# A minibinder for a GIY-YIG nuclease family protein

How can a binder grip a surface that offers little besides small side chains and positive charge? That is the problem posed by this site on a GIY-YIG nuclease family protein from a Betaproteobacteria bacterium. One helix presents mostly alanines, valines and a tyrosine, while another mixes alanines with arginines. All structures and binding changes described here are computed from modelled interfaces, not measured.

Target sequence: MAHLSTRALAARARAAKRWYVYLILCRRGAIYTGIARNVAVRYAQHVAGTGARYTHANPPSCLLVKFACLNQSEASRMEAAIKRLAASDKRKLVDKTGATVRKLLFG

Starting binder, 83 residues: SKARKIRGALNPDANETEEDAREIAGEGPISEETRRELREIEATMLREAEDLKEFFPGDPEVQRVIDEYMARLRRFFRRLLAQ

In silico complex, binder last:
Amino acid sequence: MAHLSTRALAARARAAKRWYVYLILCRRGAIYTGIARNVAVRYAQHVAGTGARYTHANPPSCLLVKFACLNQSEASRMEAAIKRLAASDKRKLVDKTGATVRKLLFG
Amino acid sequence: SKARKIRGALNPDANETEEDAREIAGEGPISEETRRELREIEATMLREAEDLKEFFPGDPEVQRVIDEYMARLRRFFRRLLAQ
């Protein structure tokens, strides 16, 4: 195993049910940040109105992005850092890789 | 609608899963160990999709969206593992 691509690492993280941090666009343009092992399931809970108090009051429009993390501790650190960002800065994360986001937040 | 929102989450998820599964399989013959890994990924995805239906009792449109997603994944893995 000399080298694995970022895509292969993400696939292995999903298979291992590793933690992700994710961003949801909600009604009125708000961005909800959360963490989960299975983002599609967690997003569905938000759509059903059973995910969080905030997304119950501000229904989801779409799932914007998710970033794979090594564990829950890293996902929680990323979640907290992203929540401190202004909304415009959160939106800039959507087209970036997890490695780039990690560098922006902690580098 | 809820069905549209769920399709919006599941279609990108299927795309990502298929792309990553190809990366895991690589370019050469698929080893027995890699075949087991790919089958486990498929089984996990299908199990979680089936469980997802529990959040939308009485919504046949969402049920169909989830079934389409599961069928797509089954077809993809069948083709991948036939190589």

Each variant is built on and compared with the working design, the best so far. Substitutions always refer to the binder.

## Helix 2 and the loop after it

What does Phe56→Arg do in the loop after helix 2? The phenylalanine rests on the target's Ala44, Val47 and Ala48. Predicted affinity decreases sharply, and the model finds no reliable placement for the binder. This nonpolar patch probably suits a ring better than a charged group that is costly to take out of water.

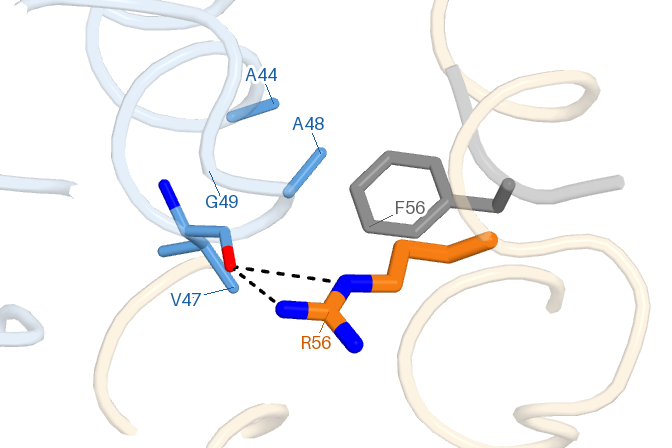
Phe56→Arg near target Ala44, Val47 and Ala48, with the old side chain gray, the new one orange and target residues blue. In every panel, a dashed line is a polar contact in that particular model; a bond that most other predictions lack is treated as absent in the text.

How does Ile41→Arg fare in helix 2, where isoleucine touches the target's Ala15? Predicted affinity increases, and this becomes the working design. The new arginine lies near the target's Arg37, a like charge, so its own contacts do not explain the gain. The cause may be a shift in pose: binder Glu16 now meets target Tyr20, Asp20 forms a salt bridge with target Arg18, and Ile24 gains a backbone hydrogen bond to target Arg12.

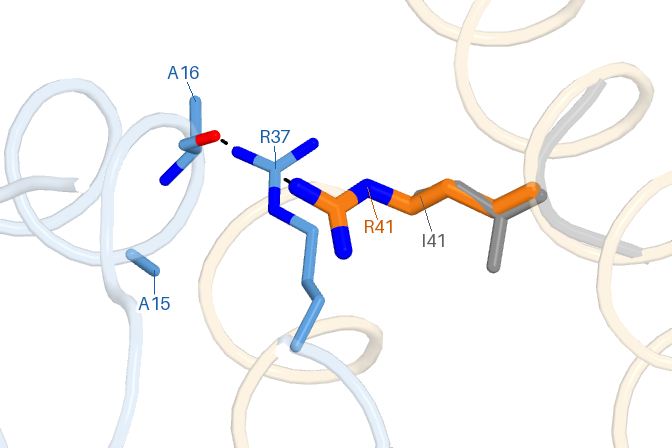
Ile41→Arg near target Ala15, Ala16 and Arg37, with the old binder laid onto the new pose.

## The middle of helix 1

What follows from Ala9→Leu? The alanine's methyl group sits against the target's Tyr43. There is a large decrease in predicted affinity, and the binding arrangement becomes uncertain. The helices probably approach too closely here to admit a branched side chain.

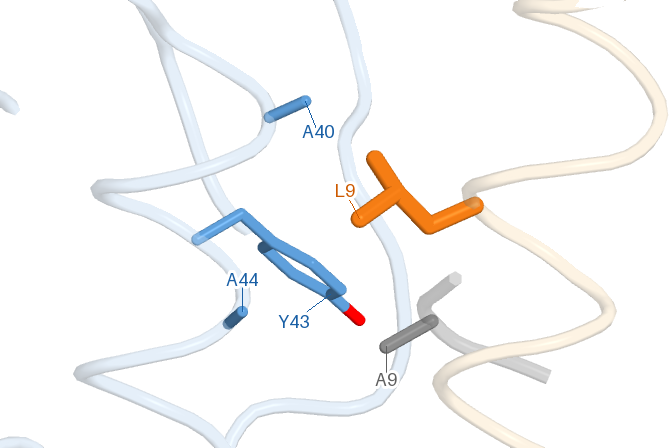
Ala9→Leu beside target Ala40, Tyr43 and Ala44.

And Ala9→Met, which replaces the same contact with target Tyr43 by an unbranched chain? Predicted affinity again decreases steeply, with no dependable pose. Flexibility apparently cannot make up for the added volume.

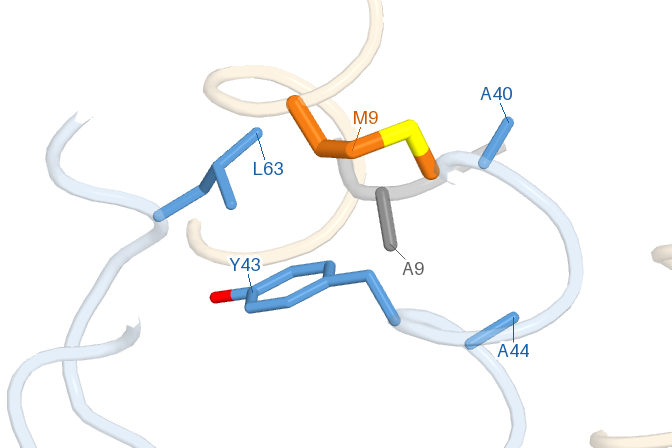
Ala9→Met beside target Ala40, Tyr43, Ala44 and Leu63.

How about Ala9→Tyr, putting a ring where the methyl meets target Tyr43? Predicted affinity decreases greatly, and no trustworthy complex emerges. Aromatic rings can stack, but they need room that this position seems to lack.

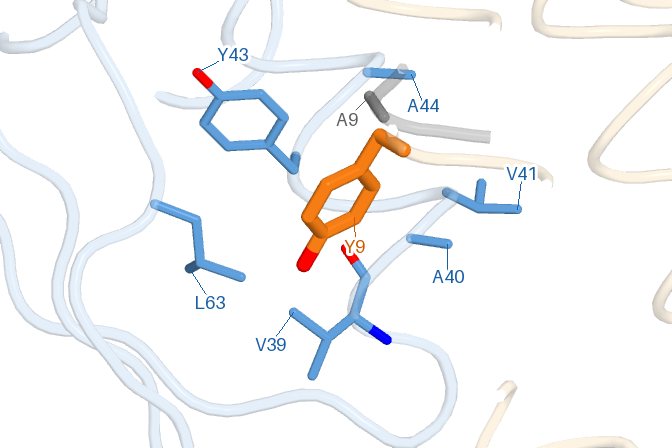
Ala9→Tyr among target residues including Ala40, Tyr43 and Leu63.

What happens with Glu16→Asp? The glutamate lies against the target's Tyr20 and Lys66 and forms a salt bridge with the lysine. The decrease in predicted affinity is large. Aspartate keeps all those interactions, so the contacts leave the result unexplained. Its shorter reach or weaker preference for helices may matter.

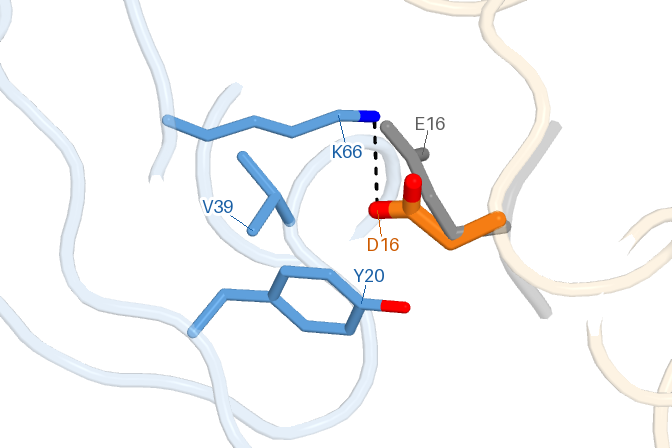
Glu16→Asp near target Tyr20, Val39 and Lys66.

What about Glu16→Ile, a nonpolar replacement for that partner of target Tyr20 and Lys66? Predicted affinity decreases heavily, and the binder cannot be placed with confidence. Isoleucine cannot form the salt bridge, but given the aspartate result, glutamate's shape probably counts along with its charge.

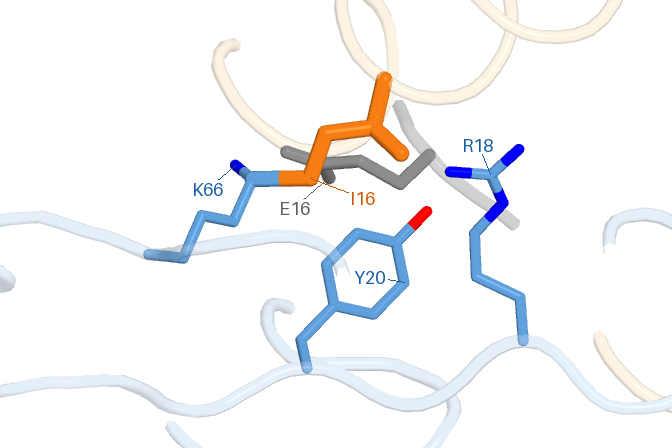
Glu16→Ile near target Arg18, Tyr20 and Lys66.

## Along helix 2

What does reversing a charge with Glu37→Arg do? In the working design, this glutamate only grazes the target's Arg12 and Ala16. Predicted affinity decreases sharply, and the pose is left in doubt. Charges act at a distance, so repulsion from the target's arginine-rich helix is a plausible cause.

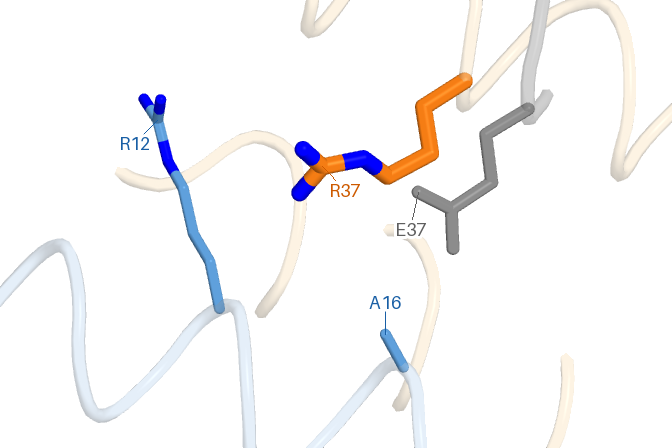
Glu37→Arg near target Arg12 and Ala16.

How does the interface respond to Thr34→Tyr? The threonine, early in helix 2, makes a hydrogen bond to the target's Arg12. A large decrease in predicted affinity follows, without a credible docked structure. Tyrosine also carries a hydroxyl, but on a bulky ring that probably holds it too far out for the same bond.

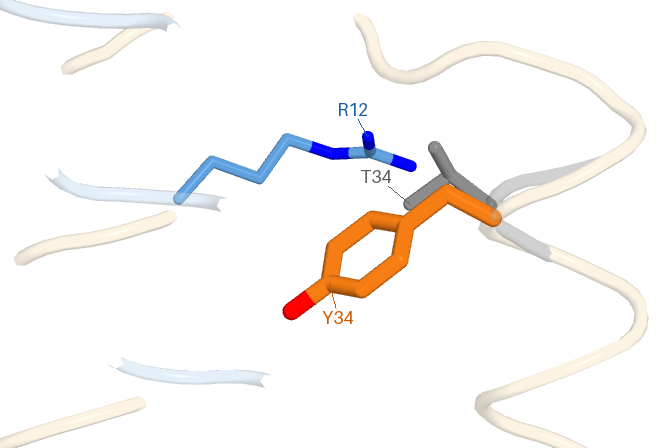
Thr34→Tyr near target Arg12, with the variant laid onto the earlier design's pose.

What comes of Met45→Leu, where methionine just brushes the target's Asn38? Predicted affinity increases, and the leucine joins Arg41 in the working design. It has no consistent contact with the target, but the pose shifts. Binder Asp20 trades target Arg18 for Arg14, Glu23 pairs with target Arg7, Ile24 moves from target Ala15 to Ala11, and Glu16 leaves target Tyr20. The benefit is presumably indirect, perhaps through how the binder's helices sit together.

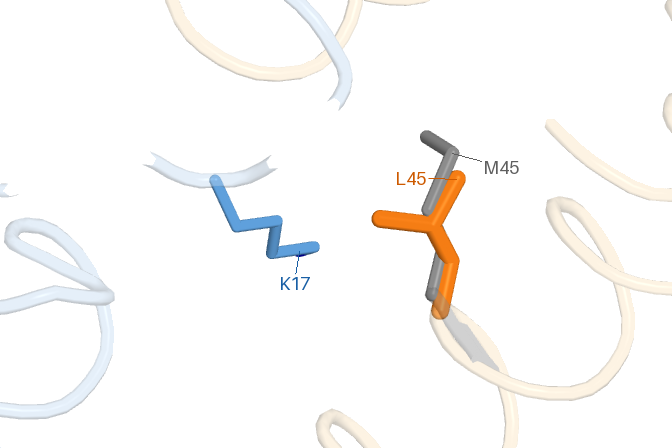
Met45→Leu near target Lys17, with the old binder laid onto the new pose.

## Around the target's Ala40–Ala48 stretch

What is the effect of Lys5→Gln near the start of helix 1? The lysine lies along the target's Val47 and Ser61 and donates a hydrogen bond to the backbone of target Pro60. Predicted affinity decreases. Glutamine keeps the Val47 contact and bonds to target Tyr43, while binder Asp20 regains target Arg18. These gains apparently do not replace lysine's longer reach to Pro60 and Ser61.

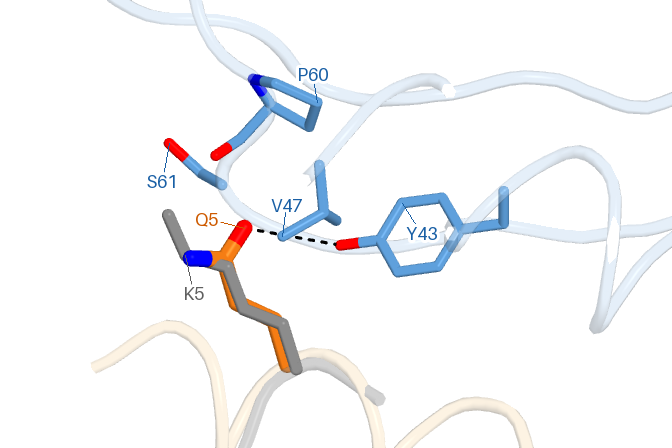
Lys5→Gln near target Tyr43, Val47, Pro60 and Ser61.

How does Phe55→Val turn out at the end of helix 2? The ring leans on the target's Gln45. Predicted affinity decreases by a wide margin. Valine only skims target Ala48. Elsewhere, binder Glu16 gains interactions with target Arg18 and Tyr20, while Asp20 loses target Arg14. Valine is probably too short to cover the surface the ring reaches.

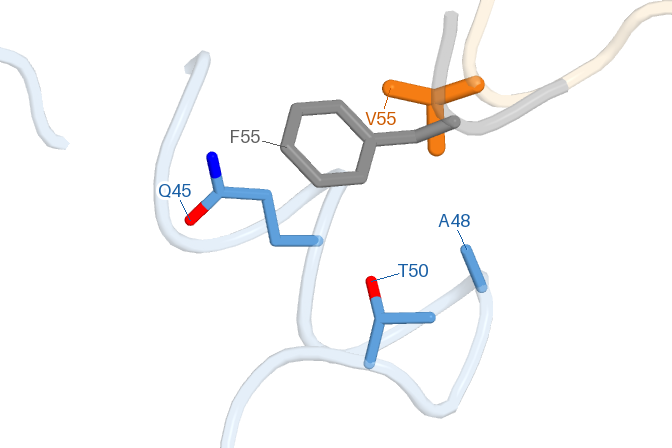
Phe55→Val near target Gln45, Ala48 and Thr50.

What does Ala9→Gly do, removing the methyl that meets target Tyr43? Predicted affinity decreases, though less than with the larger replacements. Glycine makes only faint contact with target Ala40, Tyr43 and Leu63. The methyl probably fills a small space, and alanine also favors a helix more than glycine does.

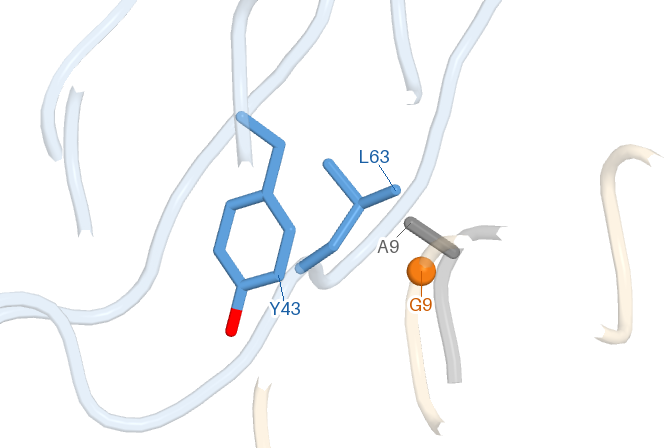
Ala9→Gly beside target Tyr43 and Leu63.

And Ala9→Phe, offering target Tyr43 a plain ring instead of the methyl? Predicted affinity decreases steeply, and the model settles on no convincing arrangement. Since tyrosine behaves the same way, bulk is a likelier cause than its hydroxyl.

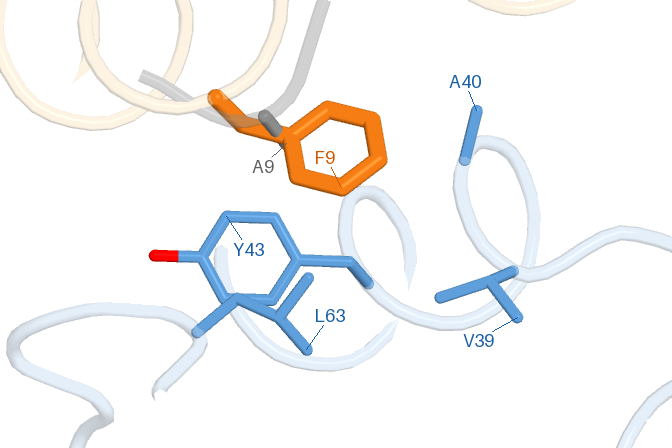
Ala9→Phe beside target Val39, Ala40, Tyr43 and Leu63.

What results from Phe55→Thr, a small polar substitute for the ring on target Gln45? The decrease in predicted affinity is large. Threonine scarcely reaches target Ala48 and Thr50. Binder Leu10 gains contact with target Ala40 and Val41, and Glu16 with target Tyr20, but Asp13 leaves target Ala40 and the salt bridges to target Arg7 and Arg14 disappear. Like valine, threonine is short and branches near the backbone, which seems a poor fit here.

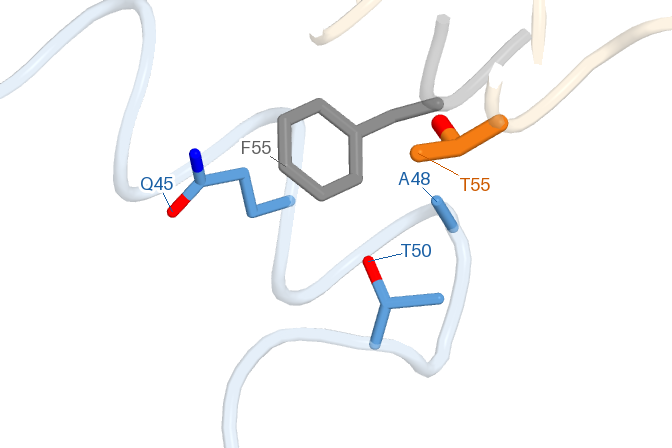
Phe55→Thr near target Gln45, Ala48 and Thr50.

What happens with Leu10→Phe in helix 1? The leucine makes only glancing contact with the target's Ala40. Predicted affinity increases, and the substitution is kept. The ring settles against both Ala40 and Val41 of the target, probably covering nonpolar surface that leucine leaves exposed.

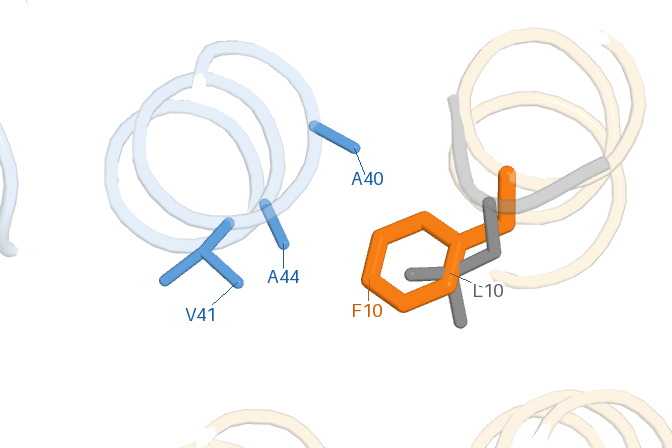
Leu10→Phe near target Ala40, Val41 and Ala44.

## The whole interface

The best design overall carries Leu10→Phe/Ile41→Arg/Met45→Leu. Its predicted affinity is far above that of the starting binder, and its interface is modelled with confidence.

Final sequence: SKARKIRGAFNPDANETEEDAREIAGEGPISEETRRELREREATLLREAEDLKEFFPGDPEVQRVIDEYMARLRRFFRRLLAQ

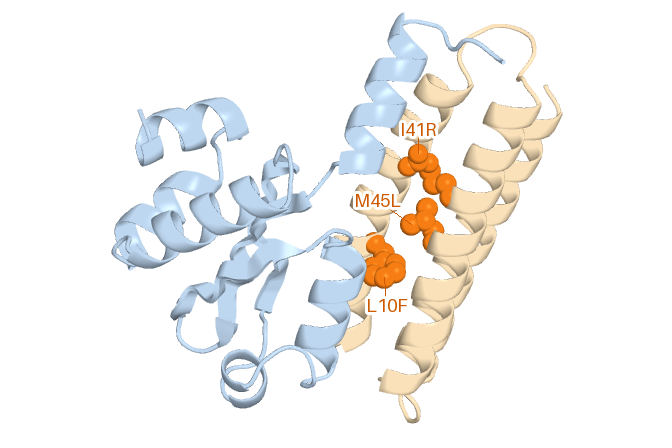
The final complex, with the target pale blue, the binder pale orange and side chains that differ from the start as orange spheres.

So what does this target want from a binder? The predictions favor nonpolar cover over its Ala40–Ala48 stretch. Binder Phe10 covers Ala40 and Val41, Phe56 covers Val47 and Ala48, and the untested Ile6 and Leu52 flank Ala44. Binder position 55 does better with phenylalanine than with short branched residues, and its ring ends up against target Thr50. At position 9, facing target Tyr43, alanine beats both glycine and every larger residue tried. At position 5, lysine is preferred to glutamine and reaches the target's Pro60 backbone.

Toward the target's basic residues, the predictions favor well-placed acids. In the final model, binder Glu16 pairs with Arg18 and Lys66, Asp20 with Arg18, Glu23 with Arg14 and Glu37 with Arg12, although several pairings vary between designs. Binder Arg41 and Leu45 are also favored, apparently indirectly. The substitutions to avoid, on these predictions, are arginine at 37 or 56, tyrosine at 34, aspartate or isoleucine at 16, valine or threonine at 55, and any added bulk at 9.